The target, UPF0301 protein azo3459 from Azoarcus sp.: MDTGSANLTHHFLIAMPNMADPHFARTLTYIAEHSDQGALGLIINRPLDMTLETLFERVELPLEADGFAGQPVYFGGPVQTDRGFVLHRPAGDWHSTLRVNDDIALTSSRDILQSIGSSGEPQEVLISLGYAGWTAGQLEDELAQNAWLTVPADLGIIFDLPPEERLVAAMQKLGVDFAKLSEVAGHA

The starting minibinder, 68 residues long: PGYSAKSLSEGAREIIKNFGKNNAGTDPDVFDEYSDEELMALVRANPEEFFEFMEENAVEFFEAWLAQ

In silico complex, binder last:
């Protein structure tokens, strides 16, 4: 019995070319949680003009570990923008950690920034303000309307590529050409 | 698309009210009676402006989060 076709936890959403909303147009979104109660995701290719080095300096946290300083802070989405959301590998446990699977987790408690700065753990991070949220049934309706393509997440795309390369890399995993999507998506 | 929340935190409401003041020049007290849904609609109607507001104020928002 196949019951799992609608679960997009640990998948990317690729915005289709007909996405008019500027927050989501040309975005790649990682879905950390998807159930019959809704979905939670982070936009992973919209960096803010701020690096972790600048952020840690301004908030007076040490940043002793190598490799983090040049990373940008991201706009993760328009919901709860008063909070940081850290997508990270390995999964580990901080105060408010949502474990996506054995390899990756999402933490929204401030203790993770102190850990990153002082000990360099977790080793790989994507730090954002805000998230993208969907209520029950909403994402499913948007998929039925062809607002998004989906592909299983690839940790290399999240943690090893610069933000401007991530969308094309995700599309390449599906074997699609963005120009062909624009040509098809505009016709009713 | 991804604008939905069960409820907005008090901090998130304050960010959007301050955005409304800066973006429209509107007295922030006007927004005190807005529902969470009405506040999110303001963000959705002004997406590029909201992104710029977030970018300009990101450090302050992290500072507030860390102070909680």
């Amino acid at each position: 019995m196949d019951t799992g076709s609608a679960n997009l936890t640990h998948h990317f959403l690729i915005a289709m070319p007909n996405m008019a909303d500027p927050h989501f147009a040309r975005t790649l979104t990682y879905i950390a949680e998807h159930s019959d109660q809704g979905a939670l995701g982070l936009i992973i290719n919209r960096p803010l003009d701020m690096t972790l080095e600048t952020l840690f300096e301004r908030v007076e946290l040490p940043l002793e570990a190598d490799g983090f300083a040049g990373q940008p802070v991201y706009f993760g989405g328009p919901v709860q923008t008063d909070r940081g959301f850290v997508l990270h590998r390995p999964a580990g446990d901080w105060h408010s950690t949502l474990r996506v699977n054995d390899d990756i987790a999402l933490t929204s408690s401030r203790d993770i920034l102190q850990s990153i700065g002082s000990s360099g753990e977790p080793q790989e991070v994507l730090i954002s303000l805000g998230y993208a949220g969907w209520t029950a049934g909403q994402l499913e309706d948007e998929l039925a309307q062809n607002a998004w393509l989906t592909v299983p997440a690839d940790l290399g795309i999240i943690f090893d590529l610069p933000p401007e390369e991530r969308l094309v890399a995700a599309m390449q995993k599906l074997g699609v050409d963005f120009a062909k999507l624009s040509e098809v998506a505009g016709h009713a | 698309p991804g604008y939905s929340a069960k409820s907005l935190s008090e901090g998130a409401r304050e960010i959007i009210k301050n955005f409304g003041k800066n973006n429209a020049g509107t007295d922030p007290d006007v927004f005190d009676e807005y529902s969470d849904e009405e506040l999110m609609a303001l963000v959705r109607a002004n997406p590029e402006e909201f992104f710029e507001f977030m970018e300009e104020n990101a450090v302050e928002f992290f500072e507030a989060w860390l102070a909680q």

The binder's fourth helix lay across a largely hydrophobic target surface that includes F75, L113 and L129. Its N-terminal loop paired with the target strand at G133, and its first helix met target Q80 and D82. All structures and binding effects described here were computed, not measured at the bench.

## Mutant 1: R44N

R44N seemed to diminish predicted affinity. In helix 3, arginine had formed a salt bridge with target D21, whereas the shorter, neutral asparagine found no lasting partner. Binder Y3 also lost hydrogen bonds to target H23 and G133, so the bridge may not explain the drop.

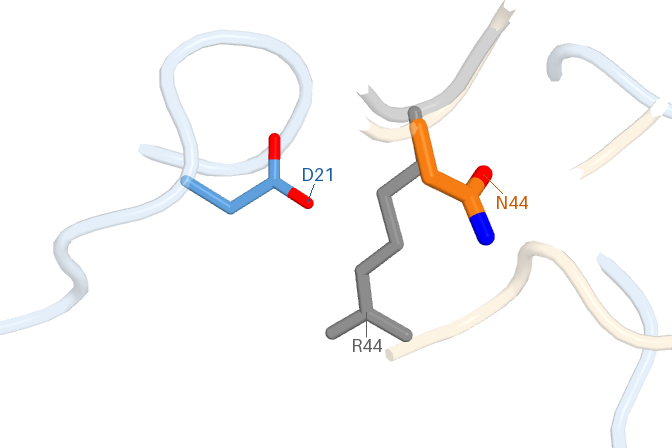
R44N beside target D21, with the old side chain gray, the new one orange and target residues blue. Only one of the repeated predictions is pictured each time, with dashes for its possible hydrogen bonds; the discussion ignores those that don't recur across predictions.

## Mutant 2: S9E/F50Q/W65Y

Taken together, S9E/F50Q/W65Y appeared to strongly disfavor modelled binding. Binder S9 had hydrogen-bonded to target Q80 and D82, while F50 and W65 in helix 4 had covered target F75 and L113, respectively. The mutant could not be placed reliably. Charge repulsion or lost aromatic packing could be responsible, but no swap can be singled out.

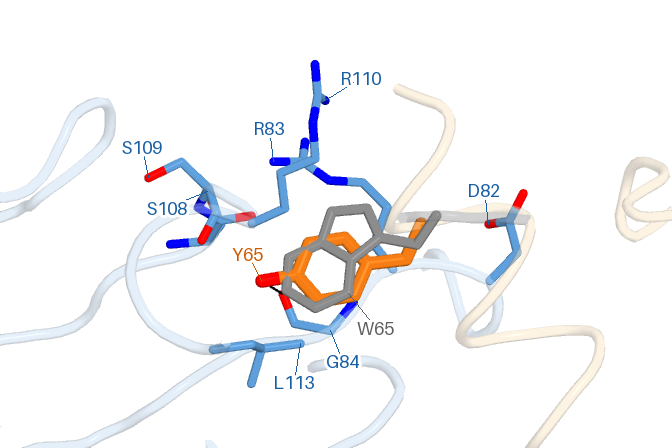
W65Y among target R83, G84, R110 and L113.

## Mutant 3: I15V

The prediction for I15V against this target: essentially no effect. Both side chains rested on target D82 from helix 1, suggesting that isoleucine's extra carbon added little.

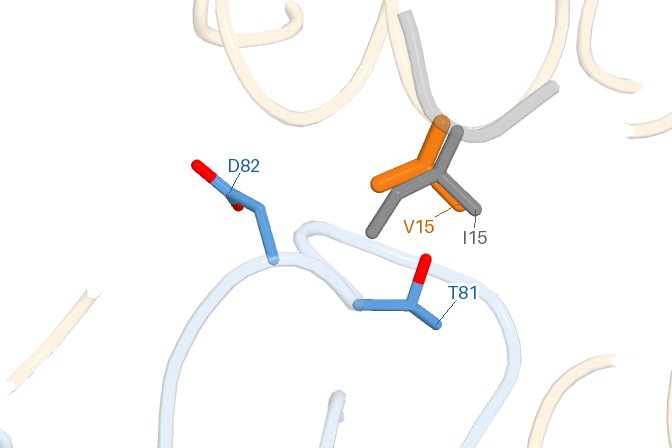
I15V next to target T81 and D82.

## Mutant 4: M54I

M54I likely favored complex formation, according to the model, and entered the parent sequence, the running best. Isoleucine in helix 4 kept methionine's contacts with target F75 and T81, though not L129. Binder F50 gained target P78 and F62 gained target M50, while R44 lost its salt bridge. The less flexible side chain may have helped its neighbors settle.

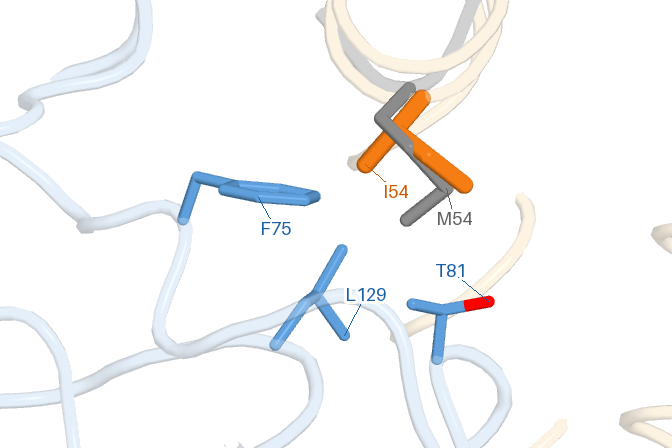
M54I with target F75, T81 and L129.

## Mutant 5: F50H

Our model estimated that F50H did not appreciably change binding. Histidine kept a ring against target H23 and P78, traded T81 for F75, and hydrogen-bonded to H23. Binder Y3 and P47 lost their own bonds to that residue, perhaps cancelling the gain.

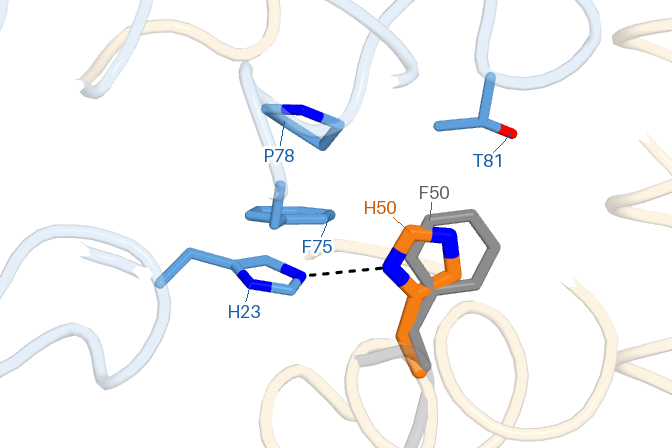
F50H with target H23, F75, P78 and T81.

## Mutant 6: F61I

F61I seemed to enhance predicted affinity slightly and was carried forward. This helix 4 position still touched target L129 and now met D82 too, while binder R44 regained its salt bridge. A compact hydrophobic group may fit here a little better than a ring.

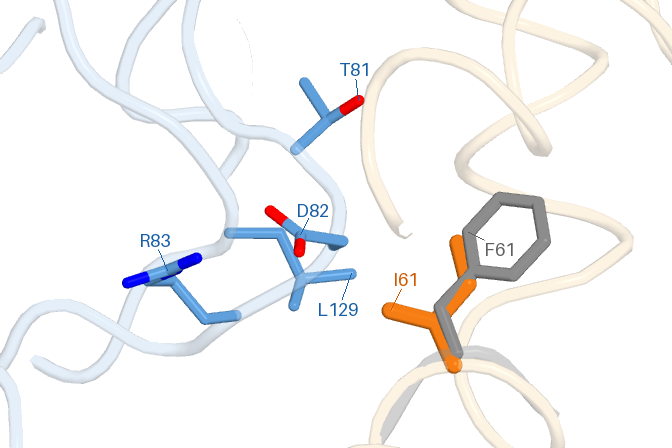
F61I near target T81, D82, R83 and L129.

## Mutant 7: N23L

Taken on its own, N23L appeared binding-neutral in the model. Neither residue at this helix 1 position held a contact with the target, which probably explains the indifference.

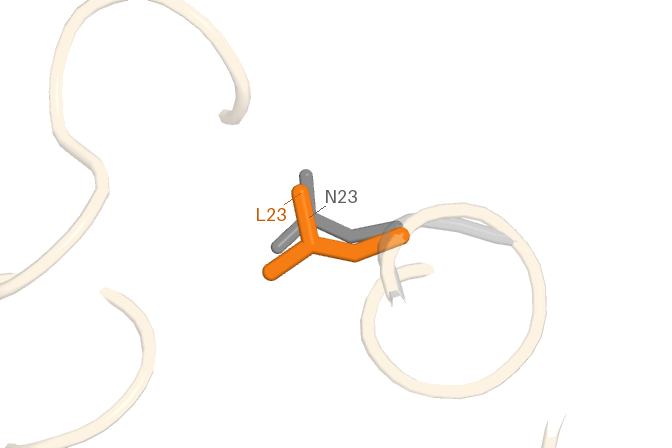
N23L, with no target residue near enough to draw.

## Mutant 8: F51I

For F51I, the computed verdict was little change. Isoleucine in helix 4 gave up target R46 and L48, kept F75 and picked up H23. A smaller hydrophobic side chain apparently sufficed.

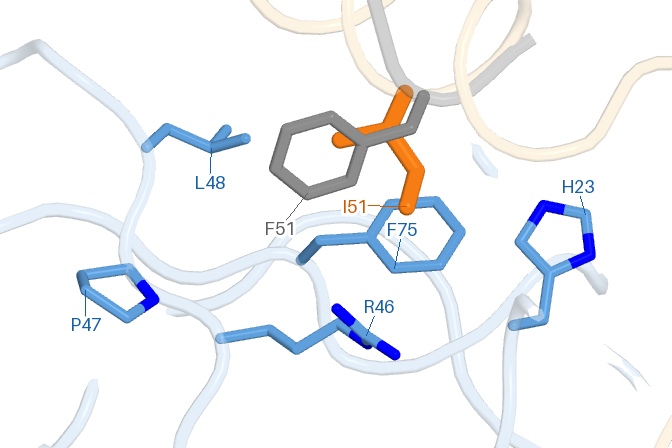
F51I among target H23, R46, L48 and F75.

## Mutant 9: P1N/Y3K/F62M

P1N/Y3K/F62M likely left modelled complex formation unaffected. In the binder's loop, K3 exchanged tyrosine's hydrogen bonds and most of its packing for a salt bridge to target E142, and N1 took over backbone pairing with target G133. In helix 4, M62 kept target L55 and L129 and gained G84, but lost V73, L113 and I127. Gains and losses may have balanced.

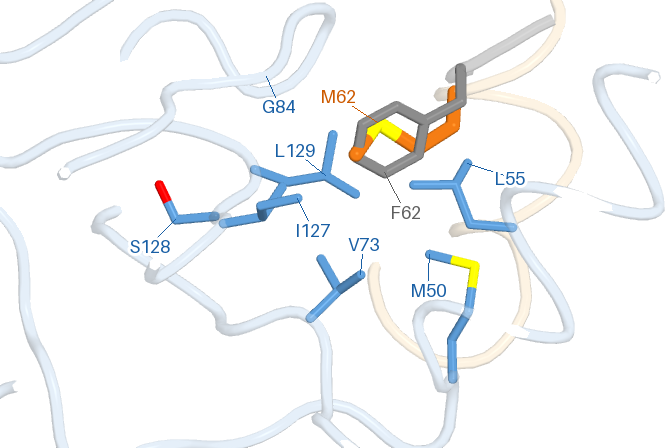
F62M among target L55, V73, G84, I127 and L129.

## Mutant 10: I15H

Our model estimated that I15H diminished binding. Histidine still touched target D82, but nearby binder A12 lost its packing and backbone hydrogen bond there. Since valine was tolerated, the bulkier, more polar ring may have unsettled helix 1.

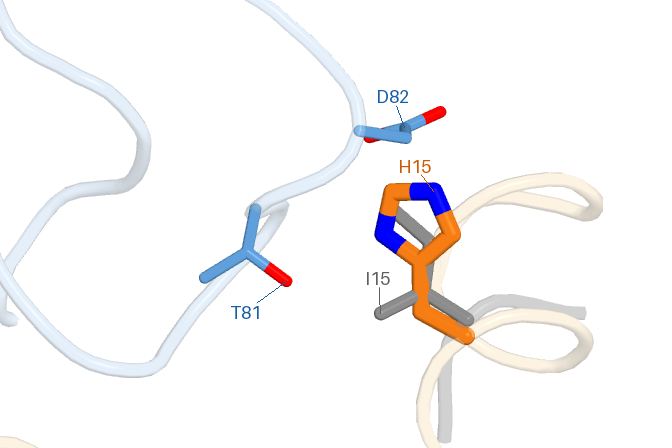
I15H beside target T81 and D82.

## Mutant 11: E48D/F50H/E63K

E48D/F50H/E63K seemed to raise predicted affinity slightly, and these helix 4 swaps all joined the parent sequence. D48 stayed on target P22, H50 hydrogen-bonded to target H23, and K63 leaned on target V59, which glutamate had only grazed. F50H alone had been neutral in an earlier parent, so the source of the gain remained unclear.

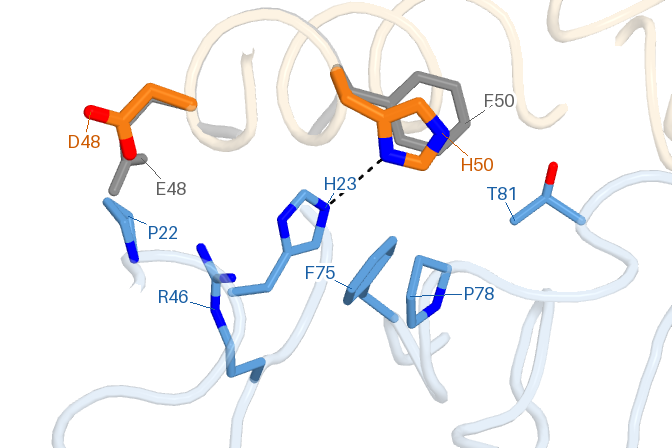
F50H and E48D with target P22, H23, F75 and P78.

## Mutant 12: F51P

By itself, F51P appeared to strongly disfavor computed binding. Phenylalanine had lain against target R46, L48 and F75, and with proline no dependable arrangement emerged. Isoleucine had been tolerated, so the likelier problem was distortion of helix 4 by proline, which cannot donate a backbone hydrogen bond.

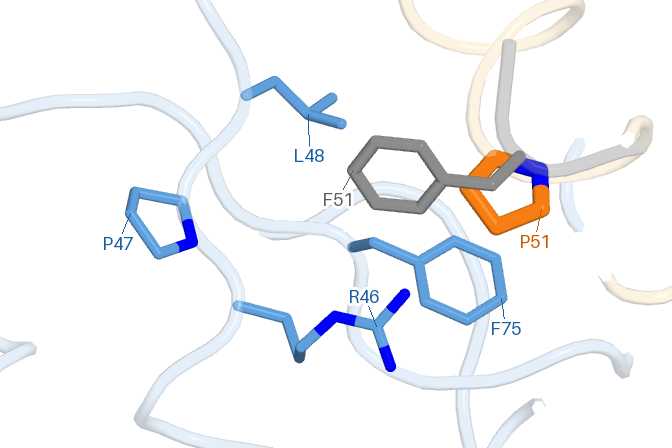
F51P with target R46, P47, L48 and F75.

## Mutant 13: E55M

The expected effect of E55M on binding: next to none. Methionine in helix 4 preserved the packing against target L48 and D49 but dropped the hydrogen bond to the D49 backbone, which was apparently dispensable.

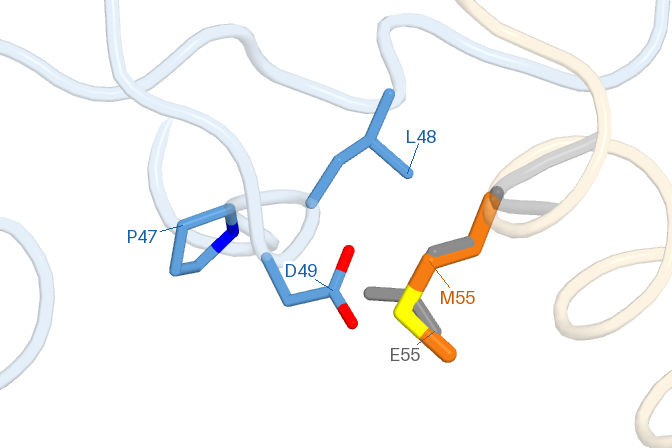
E55M beside target P47, L48 and D49.

## Mutant 14: S4V

S4V likely left complex formation unaffected in the prediction. Lacking a hydroxyl, this loop residue lost its hydrogen bond to target Q138. It retained backbone pairing with target G133 and packing against W134 and T135, which may matter more.

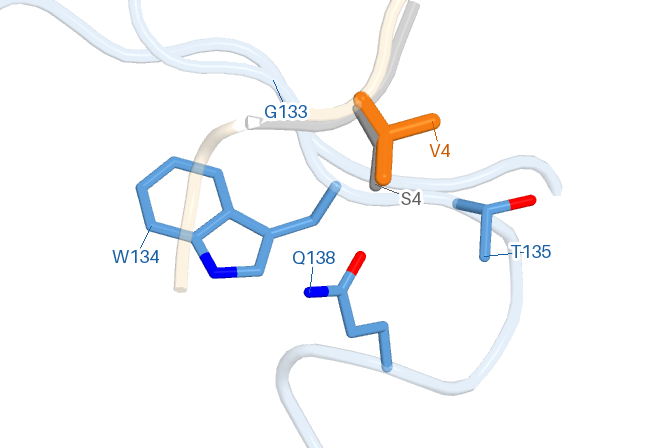
S4V with target G133, W134, T135 and Q138.

## Mutant 15: V59W

Our model estimated that V59W left binding about the same. In helix 4, tryptophan kept target R58 and exchanged M50 for the target's own V59. Binder F62 gained target M50 but lost L113, so the added bulk seemed mostly to reshuffle contacts.

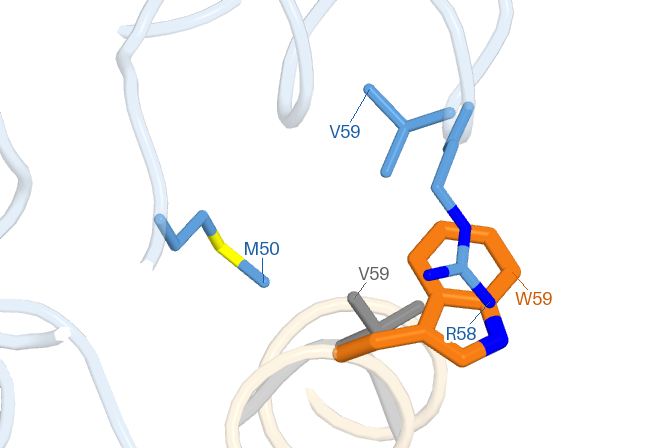
Binder V59W near target M50, R58 and V59.

## Mutant 16: I61R

I61R seemed to diminish predicted affinity sharply. Isoleucine had sat against target D82 and L129, whereas the mutant had no trustworthy placement. With phenylalanine and isoleucine both accommodated, a long, charged side chain was probably too costly to bury beside L129, even with an aspartate nearby.

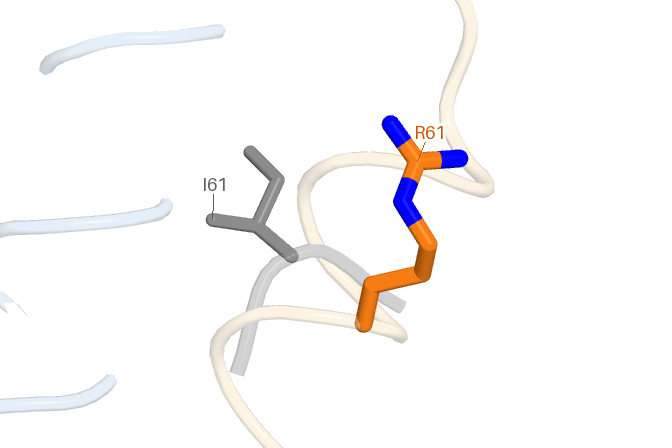
I61R, with the old binder overlaid on the new pose and no target residue close enough to show.

## Mutant 17: S4Y

Taken on its own, S4Y appeared neutral for modelled binding. Like valine, tyrosine lost the bond to target Q138 while keeping G133, W134 and T135, again suggesting that side chain identity counted for little here.

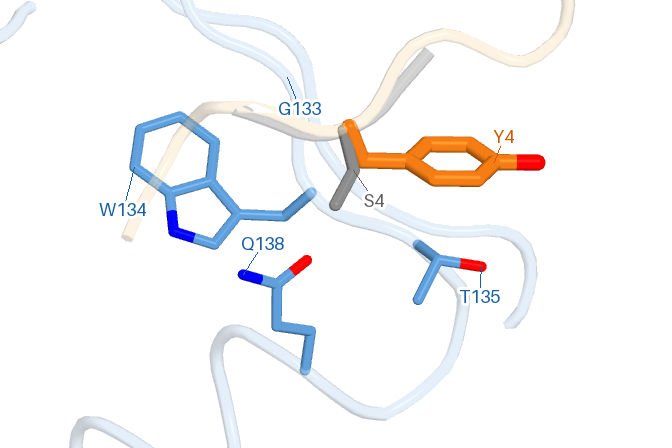
S4Y alongside target G133, W134, T135 and Q138.

## Mutant 18: P1M

For P1M, the predicted result was no real change. Methionine kept proline's contacts with target M19, D21, F24 and Q138 and added E142 and W148. The contacts do not explain why this wider reach brought no benefit.

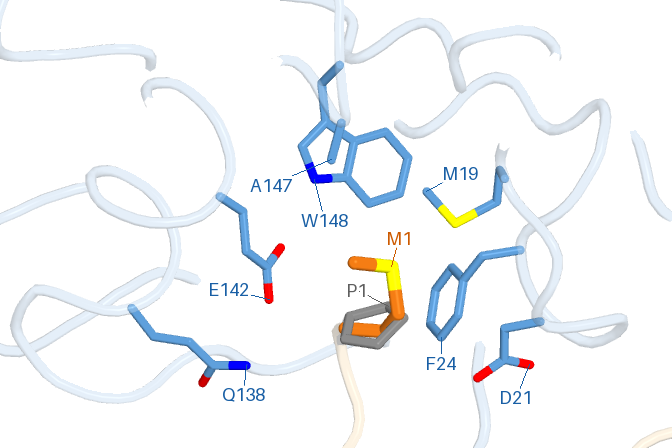
P1M among target M19, D21, F24, Q138, E142 and W148.

## The resulting design

The best design carried M54I, F61I and E48D/F50H/E63K. It was predicted to bind far better than the start, with a confidently modelled interface.

Its sequence: PGYSAKSLSEGAREIIKNFGKNNAGTDPDVFDEYSDEELMALVRANPDEHFEFIEENAVEIFKAWLAQ

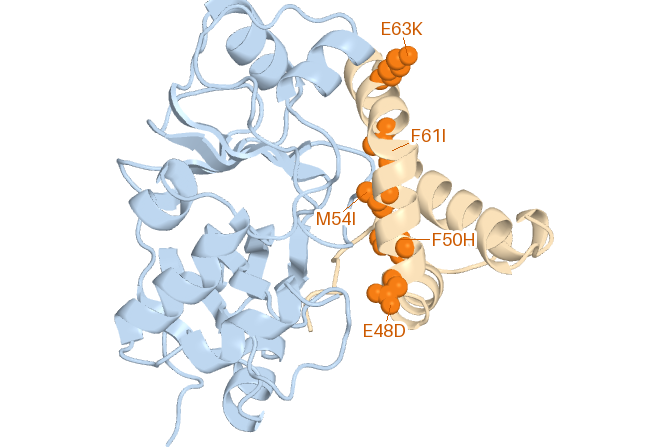
The whole final complex, with the target pale blue, the binder pale orange and side chains that differ from the start as orange spheres.

## What this target wants

The predictions favored a mostly hydrophobic face on binder helix 4, with compact, branched side chains at 54 and 61 against target F75, T81 and L129. Binder F51, F62, W65 and L66 extended that face, although 62 and 65 were changed only in combination and 66 never was. Position 50 accepted phenylalanine or histidine beside target H23, and 51 accepted isoleucine.

Elsewhere, the favored designs paired their N-terminal backbone with target G133 and held S9, A12 and an aliphatic residue at 15 against target D82. Binder positions 1, 4, 23, 55 and 59 tolerated the swaps tried without clear gain.

The predictions argued most strongly against proline at 51, arginine at 61 and the S9E/F50Q/W65Y combination, and also against histidine at 15 and asparagine at 44.